Substitutions in a minibinder against an Enterobacteriaceae DNA-binding protein

A surface that mixes charged, polar and hydrophobic side chains poses a chemical problem: a binder must cover the nonpolar groups while compensating the polar ones for the water they lose. The site on this DNA-binding protein from Enterobacteriaceae spreads such a mixture across helices, strands and loops.

Target sequence: MLRQSDINQAFRESILRNSKGYQYLHTRDFVSSLVCRGIHLSYSEANRWIERYQSCFADKTPDHTENRLWILRNMGRVM

The starting design, a helical minibinder of 79 residues: SYEEMLRILQNKLQQLREQLAQLEELERQGRGSAEVRREIRNVRGNIEFTQEQIQMAIYLMENPGYEEAHFRDFFEEHQ

Modelled complex:
Amino acid sequence: MLRQSDINQAFRESILRNSKGYQYLHTRDFVSSLVCRGIHLSYSEANRWIERYQSCFADKTPDHTENRLWILRNMGRVM
Amino acid sequence: SYEEMLRILQNKLQQLREQLAQLEELERQGRGSAEVRREIRNVRGNIEFTQEQIQMAIYLMENPGYEEAHFRDFFEEHQ
């Protein structure tokens, strides 16, 4: 029954790209995507989910906010 | 470690492929639904995403030091 596949899809949809192709997101982006799917996680819960299940993203937040900055550890292989 | 990351991703990929096989079996049995089709789309998307992360993990293992330069370049681009 689980909403894990919906959570994964919400995460993938929240990923942004800059002009160089770097992939990143803020926790707010993920939480907003989840709300659109009827899933309600706090920022703390969302951050813990990302840390647990999306190990290729690194927390590079420069301050102590719950709206974390998550950056993909490389640019990926765009083929 | 990148080796541990790769192991986690490979296990995740195997689990996703098993989930997809189960969902596709439901469709072959004529038990498809809008929910099953949505789940298939989500799982296929997550398989592709996981495959990309595996490629990233391999790249990081082959290129020690890349990650630090990558994050530095990210922040310079955003100034």

All structures and effects on binding described here were computed, and none was tested by experiment. Each design was made from the best so far, called the current lead, and compared with it.

1. The first design combined K12L and F49H. Binder K12, in helix 1, had hydrogen-bonded to the backbone of target Y53, while F49, in helix 2, lay against target F11, R12, I15 and F57. Predicted affinity fell, and the start remained the lead. No reliable binding pose emerged, so either lost interaction could have been responsible.

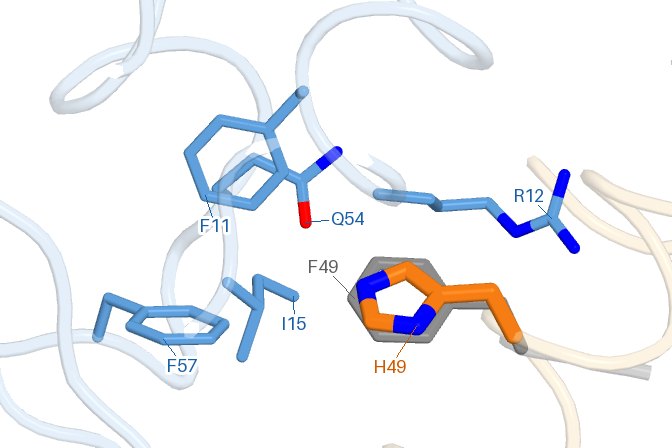
F49H, overlaid on the earlier pose, with the old side chain gray, the new one orange and target F11, R12, I15, Q54 and F57 blue. Throughout, dashed lines are the polar contacts of just the one model drawn; a bond that most other predictions lack is treated as absent in the text.

2. F49W enlarged the same phenylalanine, and H70E replaced a helix 3 histidine that touched target Y22, R73, N74 and M75 and hydrogen-bonded to the L72 backbone. The pair was predicted to be harmful and was dropped. The binder could not be placed with confidence, perhaps because two well-packed positions changed together.

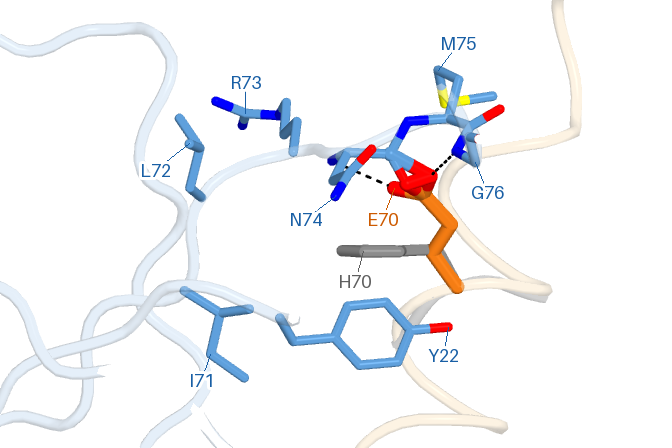
H70E beside target Y22 and the stretch from I71 to G76.

3. Y66A and F71E both lay in helix 3, where Y66 had rested on target N74 and F71 on target A58, K60, I71 and R73. The modelled interface improved greatly, making this the current lead. A66 formed a backbone hydrogen bond to target N74, and E71 a salt bridge with target K60. Distant contacts shifted too, suggesting that the binder had resettled, though this comparison alone could not credit either substitution.

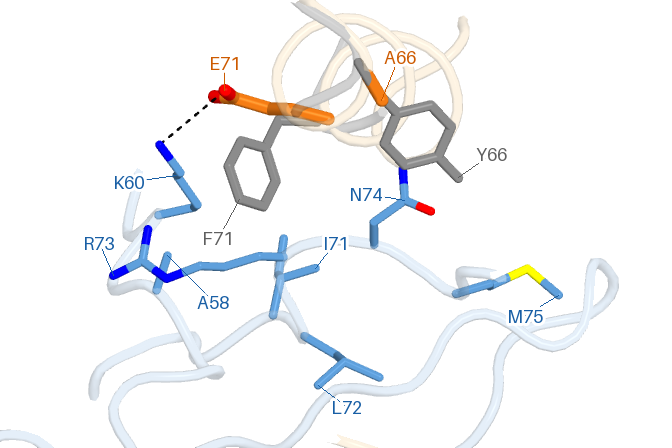
F71E and Y66A with target A58, K60, I71, R73 and N74.

4. N42D altered a helix 2 asparagine that touched target S5, hydrogen-bonded to D6 and made a backbone hydrogen bond with R12. Predicted affinity fell sharply, so N42 stayed. The new carboxylate sat close to target D6, probably turning a hydrogen bond into repulsion.

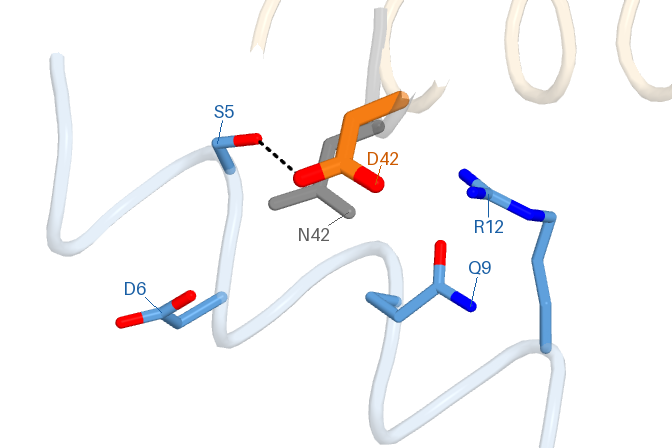
N42D among target S5, D6, Q9 and R12.

5. Next came R38K and F74W. Binder R38, in helix 2, had formed a salt bridge with target D6, and F74, in helix 3, had nestled against target Y22, Y24 and I71. The modelled interface deteriorated greatly, and neither was kept. K38 preserved the bridge and W74 added target L69, but binder E39 lost its bridge to target R3 and binder N42 its backbone bond to R12. Contacts at the substituted positions did not explain the decline.

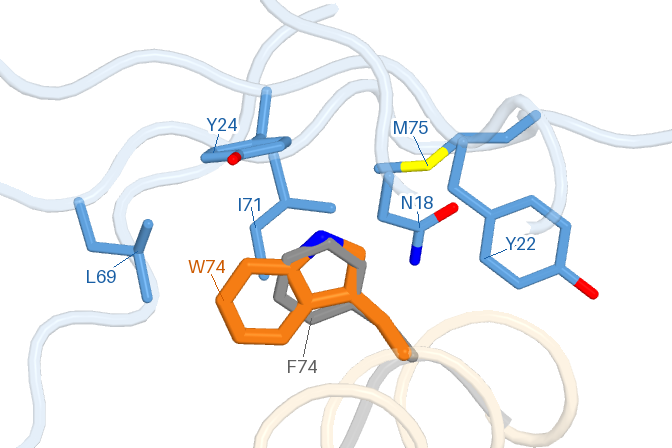
F74W with target Y22, Y24, L69 and I71.

6. E71F exchanged the glutamate paired with target K60 for the original phenylalanine. Predicted affinity rose, and this became the current lead. The ring again covered target A58, K60, I71 and R73, packing that was apparently worth more than the salt bridge. Since only Y66A now distinguished the lead from the start, the earlier gain could be assigned to alanine, which may let the backbone approach target N74.

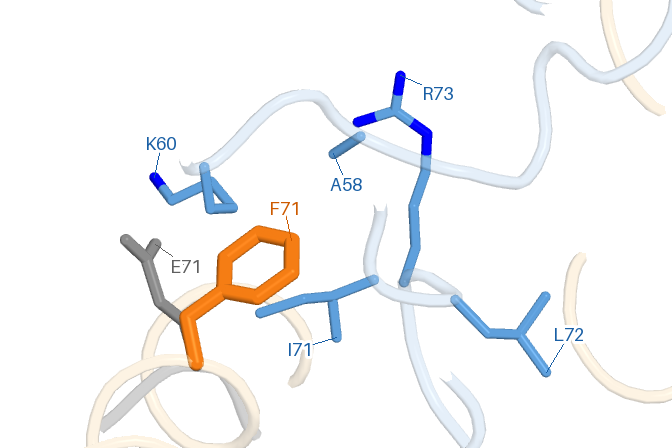
E71F facing target A58, K60, I71 and R73.

7. F74N and F75I replaced adjacent rings in helix 3, the first contacting target Y22, Y24 and I71, the second target K60, L69 and I71. Together they were predicted to be very harmful, and the lead stood. Modelling gave no dependable pose. A polar amide and a smaller branched side chain plausibly covered these largely nonpolar strand residues poorly.

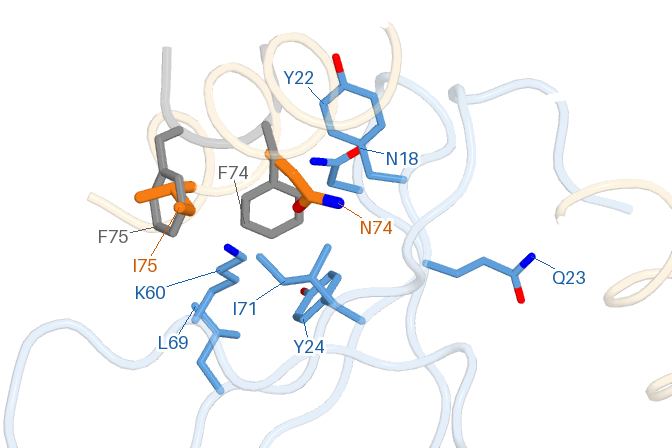
F74N and F75I near target Y22, Y24, K60, L69 and I71.

8. This design carried G45W and E77Y. Binder G45, in helix 2, had only grazed target R12, while E77, in helix 3, hydrogen-bonded to target N18 and S19. Predicted affinity fell steeply, and both were discarded. W45 leaned on target R12, and Y77 kept the bond to S19 but not to N18. Binder N42, N46 and F49 each lost a contact, suggesting that tryptophan crowded helix 2 away from the target, although Y77 may have contributed.

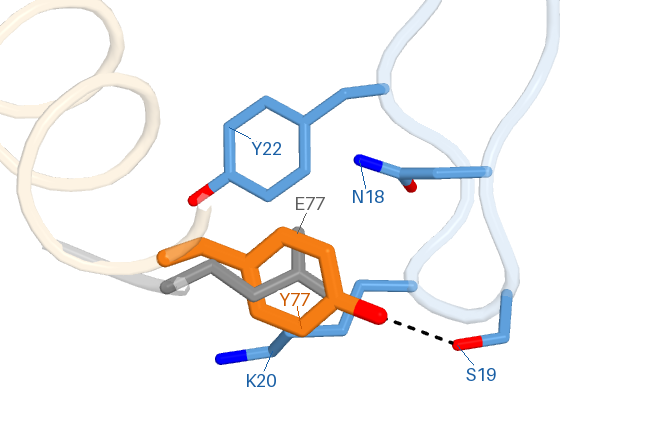
E77Y alongside target N18, S19, K20 and Y22.

9. F71D put aspartate in place of the ring lying on target A58, K60, I71 and R73. The modelled interface deteriorated, so F71 was retained. D71 formed a salt bridge with target K60 but gave up the other packing, and binder H70 lost its bond to the target L72 backbone. As with glutamate, a charge pair seemed a poor trade for broad coverage.

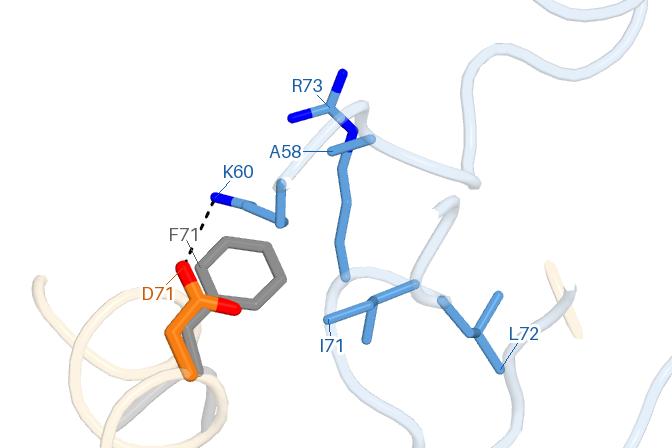
F71D with target A58, K60, I71 and R73.

10. H70R was paired with E77D. The histidine had touched target Y22, R73 and N74 and bonded to the L72 backbone, and the glutamate had bonded to target N18 and S19. A large fall in predicted affinity left the lead unchanged. R70 gained target M75 and a bond to the N74 backbone but lost R73, while D77 lost target N18. Binder A66 also lost its bond to target N74, so arginine may have disturbed the fit against that loop.

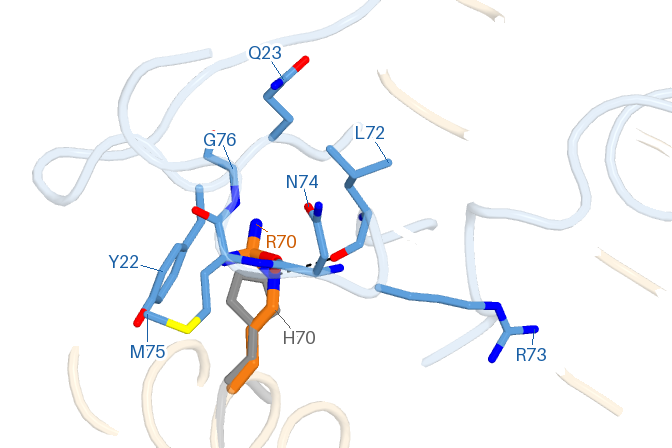
H70R beside target Y22, L72, R73, N74 and M75.

11. F49I alone changed the ring seated among target F11, R12, I15 and F57. It was predicted to be very harmful and was not kept. Isoleucine reached only target R12, and binder N42, N46 and A66 lost contacts as well. Hydrophobicity alone seemed insufficient here without phenylalanine's reach and flat shape.

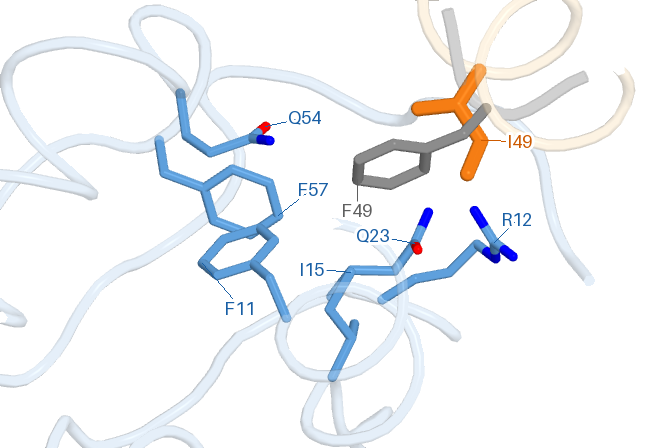
F49I among target F11, R12, I15 and F57.

12. L60F enlarged a helix 2 leucine that rested against target N74. The modelled interface deteriorated severely, and leucine stayed. With no trustworthy pose to inspect, a clash between the rigid ring and the target loop was only a possible explanation.

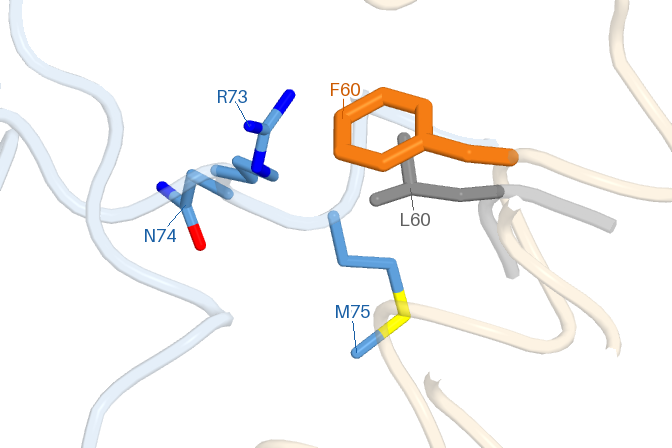
L60F near target R73, N74 and M75.

13. N46D and A57V both lay in helix 2, where N46 had touched target N8 and A57 had no consistent partner. Predicted affinity rose, and both entered the current lead. D46 kept the packing, added a hydrogen bond to target N8 and formed a salt bridge with target R12, whereas V57 merely brushed target C56. Aspartate looked the likelier contributor, but neither was tried alone. The same amide-to-acid change had faced a negative charge at binder position 42 and here faced a positive one.

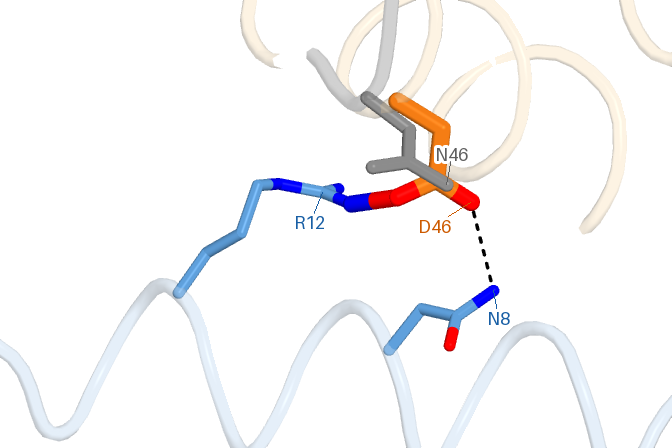
N46D with target N8 and R12.

14. D46L replaced the aspartate bonded to target N8 and R12, while Y59F removed the hydroxyl from a helix 2 tyrosine touching target N74. The pair was predicted to be harmful and was set aside. L46 only packed against target N8, F59 added target R77, and binder R38 lost its bridge to target D6. The missing polar interactions probably outweighed the extra packing.

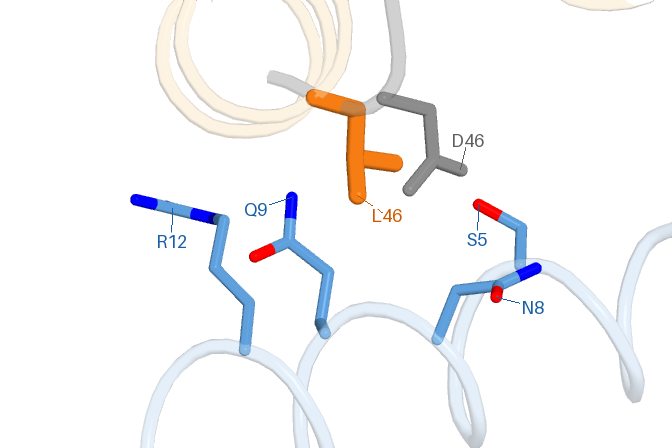
D46L among target S5, N8, Q9 and R12.

15. A66G and F74P changed the alanine whose backbone bonded to target N74 and the ring contacting target Y22, Y24 and I71. Predicted affinity fell, and the lead held. G66 scarcely reached target N74, and P74 lost target Y24 while gaining a backbone bond to N18. Glycine and proline both tend to destabilize helices, which could explain the rearranged contacts along helix 3.

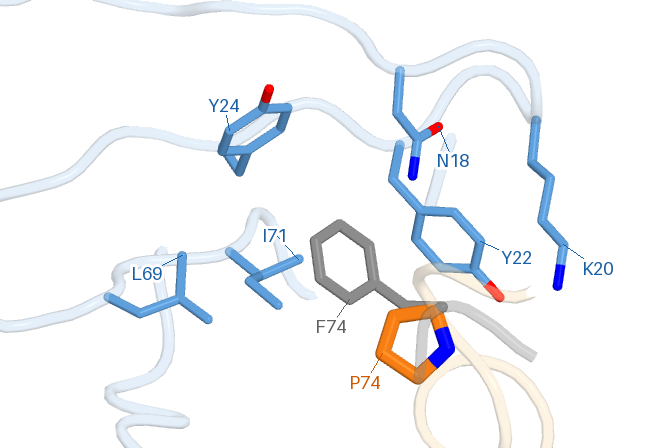
F74P with target N18, Y22, Y24 and I71.

16. D46K reversed the charge paired with target R12, and A66R lengthened the residue bonded to target N74. The modelled interface deteriorated greatly, and neither was adopted. No convincing pose was found. Repulsion from target R12 and crowding near N74 were both plausible, but could not be separated.

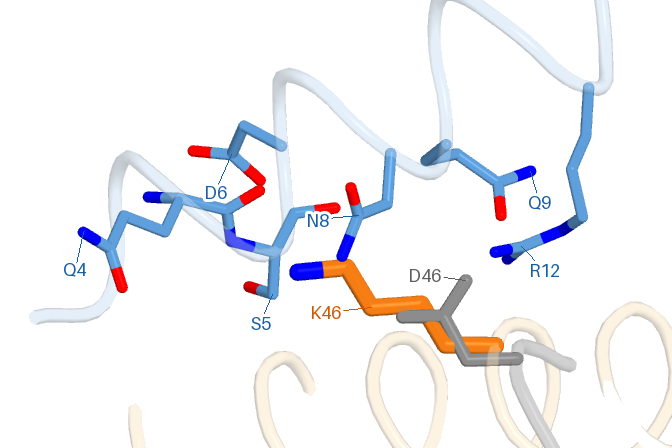
D46K, overlaid on the earlier pose, near target S5, N8, Q9 and R12.

Design 13 ranked best overall. It carried N46D, A57V and Y66A, with a confidently modelled interface and a predicted affinity far above that of the start.

Its sequence: SYEEMLRILQNKLQQLREQLAQLEELERQGRGSAEVRREIRNVRGDIEFTQEQIQMVIYLMENPGAEEAHFRDFFEEHQ

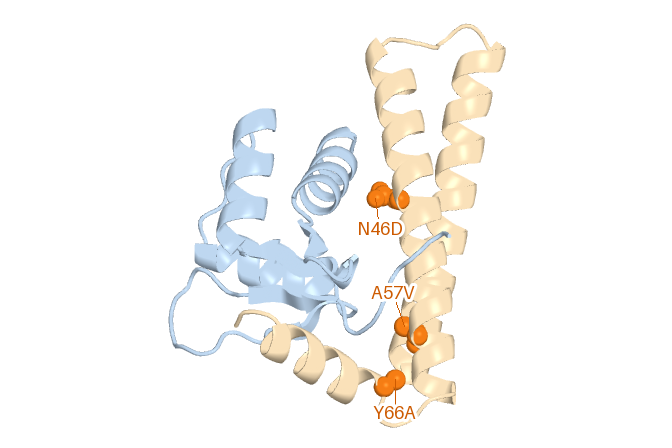
The final complex, with the target pale blue, the binder pale orange and side chains differing from the start shown as orange spheres.

Against this target, the predictions favor aromatic packing in two regions: binder F49 against target F11, R12, I15 and F57, and binder F71, F74 and F75 across the strands around target I71. The evidence is cleanest for F49 and F71, which were each changed alone. Beside the target loop containing N74, they favor a small alanine at binder position 66, leucine at 60 and, less certainly, histidine at 70.

Along helix 2, the predictions favor matching the local charge, with a neutral amide at binder position 42 beside target D6 and probably an acid at 46 beside target R12. They argue against placing an acid at 42, trading the ring at 71 for a salt bridge, or adding bulk at 60 and 66. Paired substitutions also suggest caution with a large residue at 45 and with helix-breaking residues in helix 3.